Designing a Minibinder for a Winged Helix-Turn-Helix Protein

The target is a winged helix-turn-helix domain-containing protein from Candidatus Bathyarchaeota, or possibly one domain of it.

Target sequence: MSLEEYVSNPLWPLLVETVHTMIMYPHHKAYARDVVLHEQPNATAQELAIKLGIPLGEALVILCELRKTKPEGKNASQT

The binder begins as this 73-residue miniprotein: SSPSLIVAKLILEVMPAGGASDFVKDMYKEIDKIFEEANYSDLEKTIKKVQKVLKKGLKKFKKVIKKLKAALN

Modelled complex:
Amino acid sequence: MSLEEYVSNPLWPLLVETVHTMIMYPHHKAYARDVVLHEQPNATAQELAIKLGIPLGEALVILCELRKTKPEGKNASQT
Amino acid sequence: SSPSLIVAKLILEVMPAGGASDFVKDMYKEIDKIFEEANYSDLEKTIKKVQKVLKKGLKKFKKVIKKLKAALN
């Protein structure tokens, strides 16, 4: 299932809301942005989940959010 | 399994932060039962039932997270 298919799912907003309540979510997102995707720009959500030791649902949300934002500058992304 | 069941299970896998496991197990059973009883003419109704279960669980999960955040301050 592609990221686009996940995002179009009626339950996707609930997954996003759930992920955003996680205490470590900002730290996992920053590590995904600065380390994992820097080294492997085309990493899958599964590869990200394995590398960070996080649930696939959290990895999917993080990956979707990071790929919506173009790498335009060092400080364009959010935590 | 349906795309909606897949996403529902992804949500439940995120929720169990450190094994608040019994309420999440009950939610898995409840969602599986909803899809097991589903028929083709009621897919919208089935999704609404699943949304209701997940919103209840998320509300309980948010209460736990709020208490953890307060304890960390």
């Amino acid at each position: 299932m592609s990221l686009e298919e996940y995002v179009s799912n009626p339950l996707w907003p609930l997954l996003v809301e759930t992920v955003h309540t996680m205490i470590m979510y900002p730290h996992h997102k920053a590590y995904a942005r600065d380390v994992v995707l820097h080294e492997q720009p085309n990493a899958t959500a599964q590869e990200l989940a394995i590398k960070l030791g996080i649930p696939l649902g959290e990895a999917l949300v993080i990956l979707c959010e990071l790929r919506k934002t173009k790498p335009e500058g060092k400080n364009a992304s959010q935590t | 399994s349906s795309p909606s069941l897949i996403v529902a299970k992804l949500i439940l896998e995120v929720m169990p932060a450190g094994g608040a496991s019994d309420f999440v197990k009950d939610m898995y059973k409840e969602i599986d039962k909803i899809f097991e009883e589903a028929n083709y003419s009621d897919l919208e109704k089935t999704i609404k039932k699943v949304q209701k279960v997940l919103k209840k669980g998320l509300k309980k999960f948010k209460k736990v997270i709020k208490k953890l955040k307060a304890a960390l301050n």

The site on the target is mostly helical. Y6, L11, L14, L15, V19, M22 and L56 offer hydrophobic surface, alongside polar N9, T18 and T21 and acidic E17. The binder meets it with helices 1 and 3.

All the structures and outcomes here come from computer predictions assessed at the interface, and none is measured. Each candidate is built from and compared with the reference, the best design so far. Substitutions always refer to the binder.

Q: What does L54N/L72M do to the starting design?

A: Computed binding goes down sharply. In helix 3, binder L54 rests against target L11 and L14, while L72, in a loop, only grazes target I23. The candidate cannot be placed reliably, but a polar asparagine plausibly suits those leucines poorly.

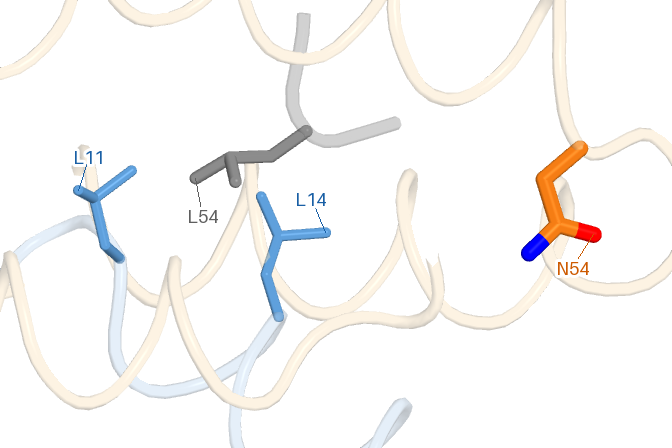
L54N is overlaid on the reference pose near target L11 and L14, with the old side chain gray, the new one orange and target residues blue. In every panel, a dashed line is a polar contact in that particular model; the text counts only contacts that most of the models share.

Q: How does Q51W/K55I fare?

A: It scores far below the reference. Binder Q51 and K55 lie against target L11 and L14, respectively. Hydrophobic replacements might seem a natural match, yet no dependable pose emerges. Perhaps the long, flexible originals fit where a bulky ring or a branched chain cannot.

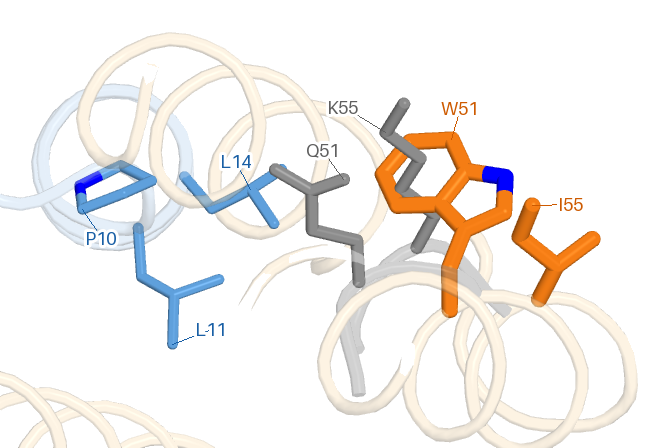
Q51W/K55I is overlaid on the reference pose beside target P10, L11 and L14.

Q: What about I11V/E13Y, in helix 1?

A: Predicted affinity falls steeply. Binder I11 reaches target L14, L15 and T18, whereas E13 just brushes target P55. The shorter valine may leave a gap, though the new pose is too uncertain to show it.

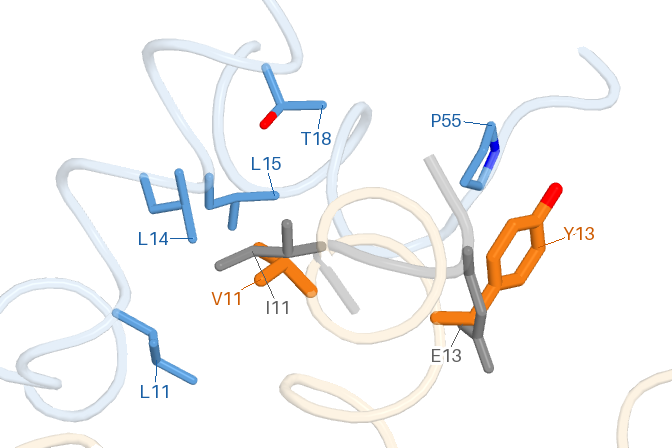
I11V/E13Y is shown with target L11, L14, L15, T18 and P55.

Q: And I11F/L58H?

A: This candidate is much less likely to bind, by the model. Phenylalanine may crowd the space that binder I11 fills, and histidine puts a polar ring where binder L58 meets target E17 and T18. Without a trustworthy pose, neither can be singled out.

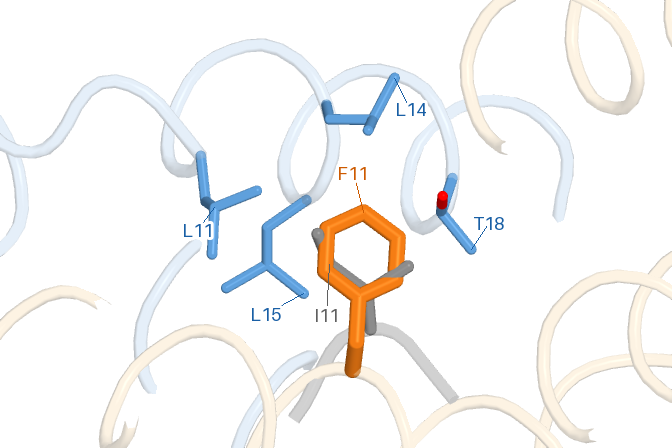
I11F appears among target L11, L14, L15 and T18.

Q: What follows from L54G/F61L?

A: Computed binding drops a long way, and the binder's placement becomes unclear. Glycine removes the side chain facing target L11 and L14 and can loosen a helix. Leucine also offers less surface than the binder's F61 ring, which covers target T18 and M22.

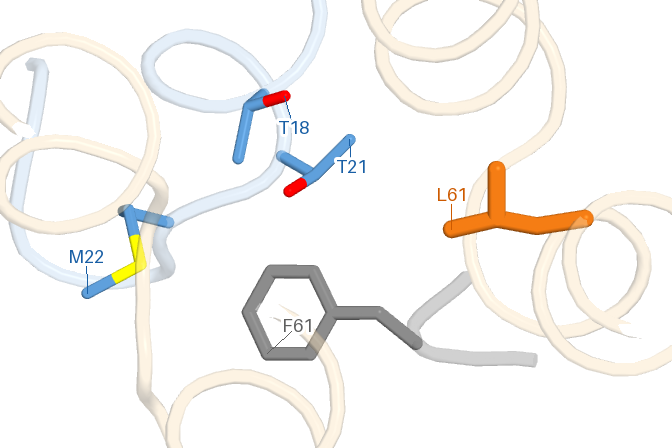
F61L is superimposed on the reference pose by target T18, T21 and M22.

Q: How does A8G/K62A compare?

A: It scores far lower, with no settled pose. Binder A8 hardly reaches target L11, but K62 leans on target E17 and T21 and forms a salt bridge with that glutamate. Alanine cannot keep the charge pair, and glycine may destabilize helix 1.

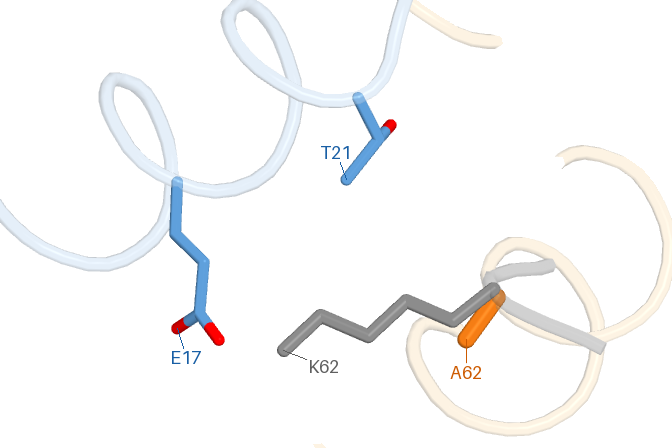
K62A is overlaid on the reference pose with target E17 and T21.

Q: Where does L10F/L58Y take us?

A: Predicted affinity falls greatly. Binder L10 nestles against target Y6, L56 and G57, and binder L58 against target E17 and T18. Aromatic rings may be too large for either spot, although the model gives no reliable complex to inspect.

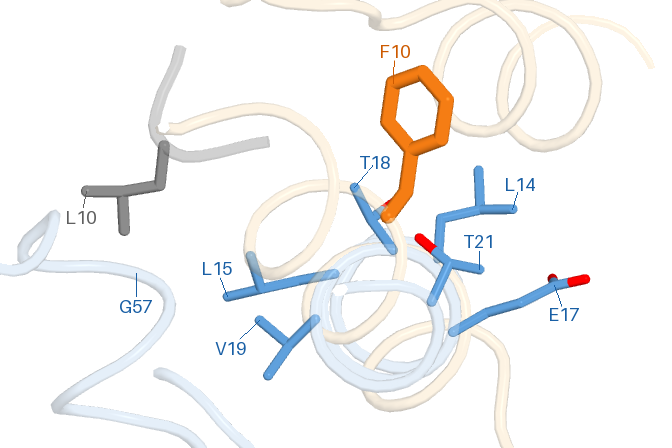
L10F is set on the reference pose, with target residues including L15, T18, V19 and G57.

Q: What happens with L10I/L68K?

A: Computed binding goes up sharply, and this candidate becomes the reference. Binder I10 keeps target Y6 and trades L56 and G57 for L15. Binder K68 only skims target I23, which the leucine pressed against.

Elsewhere, binder S4 gains a hydrogen bond to target N9, binder A17 meets target P55, and binder Q51 reaches target L14, while binder P3 leaves target M1. This suggests that the binder settles a little differently, but neither substitution can take the credit alone.

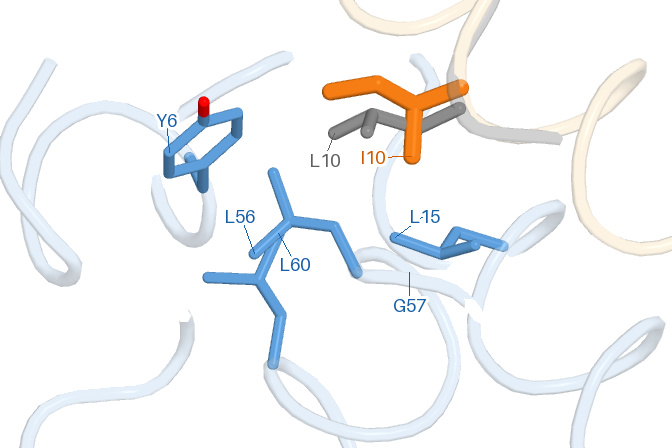
L10I is shown with target Y6, L15, L56, G57 and L60.

Q: With that pair carried forward, what does L54V/K62L do?

A: It scores far below the new reference and cannot be positioned with confidence. Valine has less reach toward target L11 and L14, and leucine cannot form the salt bridge to target E17. Either loss could account for the result.

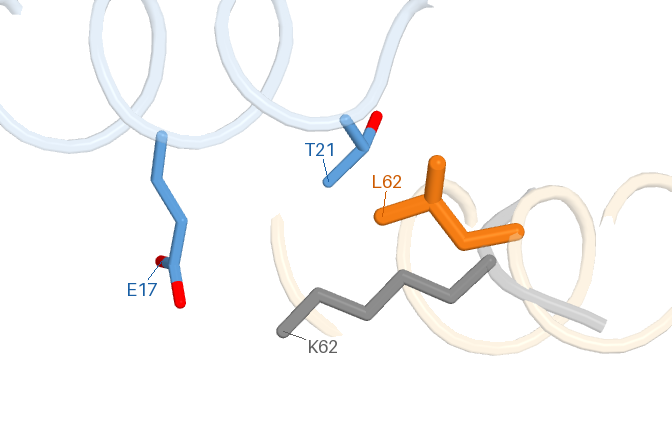
K62L is superimposed on the reference pose near target E17 and T21.

Q: What comes of S4A/E13D?

A: Binding becomes much less likely, by the model, and the pose is uncertain. Alanine lacks the hydroxyl of binder S4, so the hydrogen bond to target N9 may be lost. Binder E13 has little contact with target P55, but aspartate is generally less comfortable in a helix.

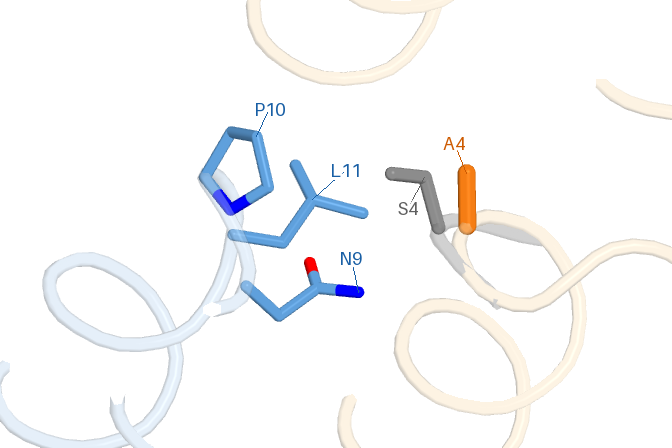
S4A appears beside target N9, P10 and L11.

Q: How about K55R/F61K?

A: Predicted affinity falls heavily, leaving no credible pose. Arginine keeps the charge of binder K55, beside target L14. Lysine in place of the ring over target T18 and M22 is the larger chemical change, and so the likelier cause.

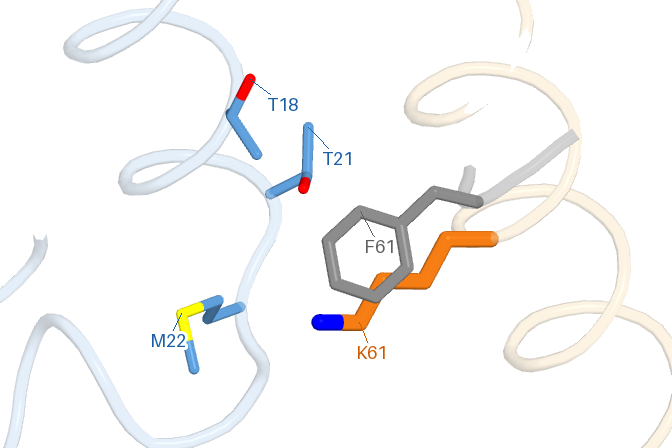
F61K is overlaid on the reference pose with target T18, T21 and M22.

Q: What is the effect of S4W/K62H?

A: Computed binding goes far down. Binder W4 touches target L11 but gives up the hydrogen bond to target N9. Binder H62 contacts target L14 instead of T21, and its link to target E17 changes from a salt bridge to a hydrogen bond. The new contacts apparently do not repay the old.

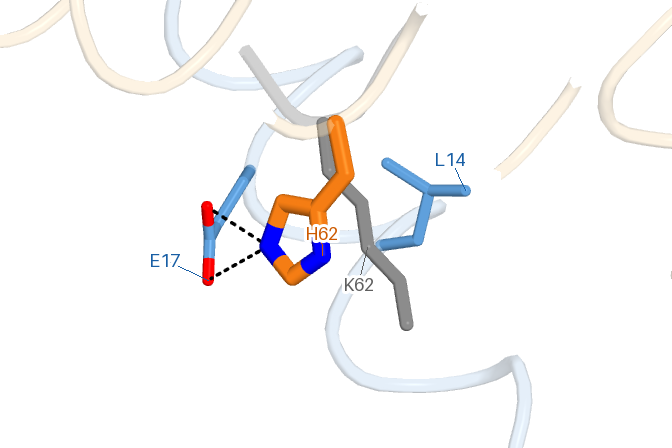
K62H is shown near target L14 and E17, with the old binder laid onto the new pose.

Q: Where does L5K/I10L land?

A: It scores above the reference and replaces it. The restored binder L10 holds target Y6 and L15 and regains L56 and G57, while binder P3 returns to target M1. Position 5 has no lasting target contact before or after. Fuller packing by leucine is a plausible explanation, though the lysine could help indirectly.

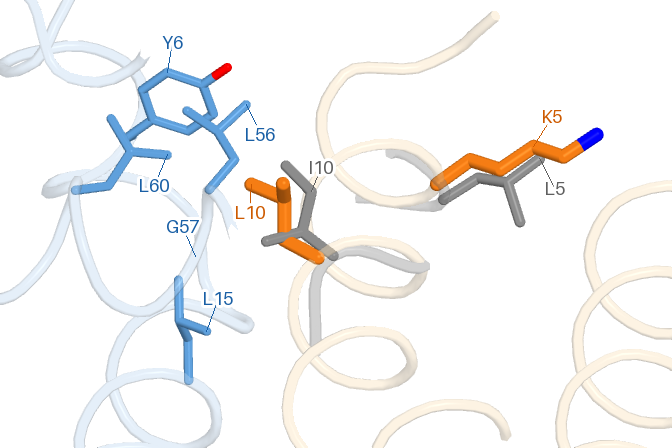
L5K/I10L is drawn with target Y6, L15, L56, G57 and L60.

Q: Building on that design, what does A8L/L58M give?

A: Predicted affinity falls sharply. Binder L8 still only grazes target L11, and M58 keeps target E17 and T18. Binder P3 gains a backbone hydrogen bond to target N9, but binder I11 loses target T18 and binder V50 loses target L11. These modest shifts do not clearly explain so large a drop.

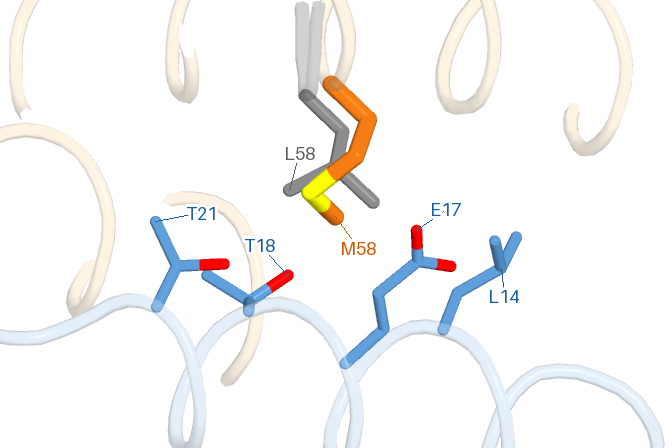
L58M appears with target L14, E17, T18 and T21.

Q: And V14L/L58N?

A: Computed binding is about unchanged, so the reference stays. Leucine at binder position 14 keeps target T18, V19, M22, P55 and G57 and adds E58. Binder N58 leaves target E17 but stays against T18 and hydrogen-bonds to it, and binder V7 picks up target L15. Both substitutions may be neutral, or their effects may cancel.

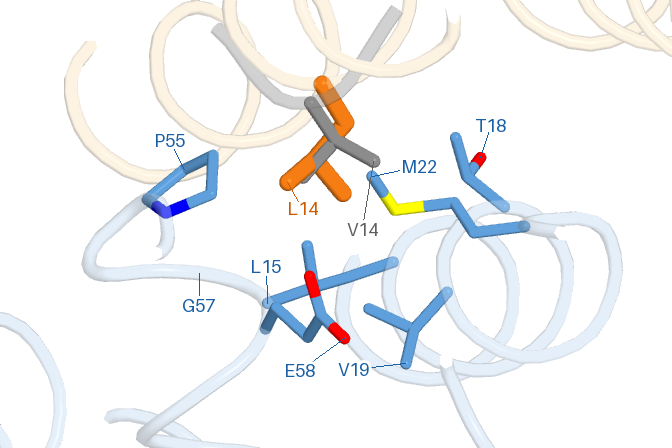
V14L is shown among target L15, T18, V19, M22, P55, G57 and E58.

Q: How does I11V/L58S turn out?

A: It scores far below the reference. Binder V11 retains target T18 but loses L14 and L15, binder S58 makes no consistent contact, and binder V7 loses target Y6. The smaller side chains appear too short to fill the interface.

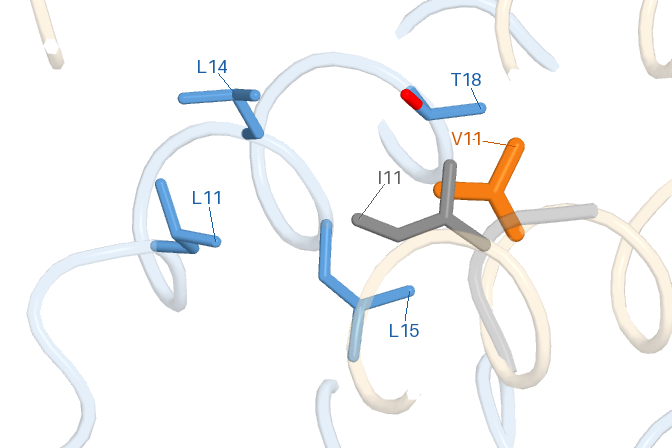
I11V is drawn beside target L11, L14, L15 and T18.

Q: What does L10K/V14I bring?

A: The candidate is far less likely to bind, by the model, and its pose is unresolved. Lysine brings a charge to where leucine sat among target Y6, L15, L56 and G57. That seems costlier than enlarging binder V14 near target V19 and M22, though the effects are not separated.

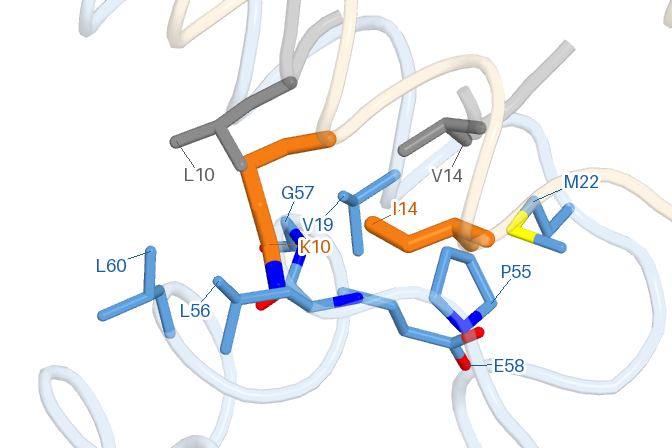
L10K/V14I is overlaid on the reference pose near target V19, M22, P55, L56 and G57.

The best design overall carries L5K/L68K, with position 10 back at leucine, and its predicted binding is far above that of the start.

Final sequence: SSPSKIVAKLILEVMPAGGASDFVKDMYKEIDKIFEEANYSDLEKTIKKVQKVLKKGLKKFKKVIKKKKAALN

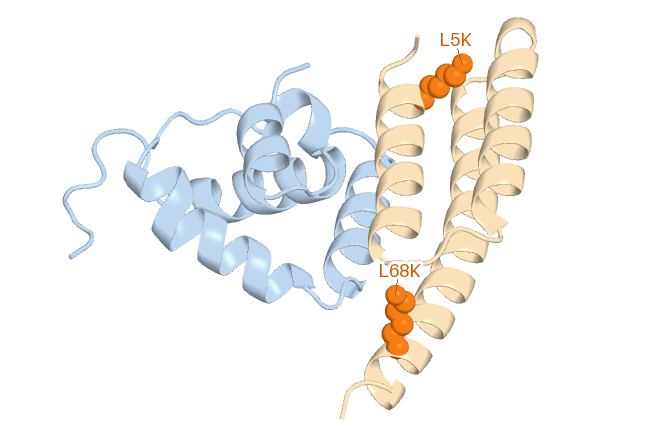
The whole final complex shows the target in pale blue, the binder in pale orange and the side chains that differ from the start as orange spheres.

For this target, the predictions favor closely fitted hydrophobic side chains. On binder helix 1, V7, L10, I11 and V14 supply aliphatic packing. On helix 3, L54 covers target L11 and L14, while L58 and aromatic F61 meet target T18. Polar links flank this core, with binder serine 4 hydrogen-bonding to target N9 and binder lysine 62 pairing with target E17. Lysine is accommodated at peripheral binder positions 5 and 68, and V14L/L58N is tolerated as a pair.

Because substitutions come in pairs, advice on any single position is an inference. Still, the predictions argue against shrinking binder I11 or L54, placing rings at 10, 11 or 58, adding charge at 10 or 61, putting glycine in the helices, or giving up the links to target N9 and E17.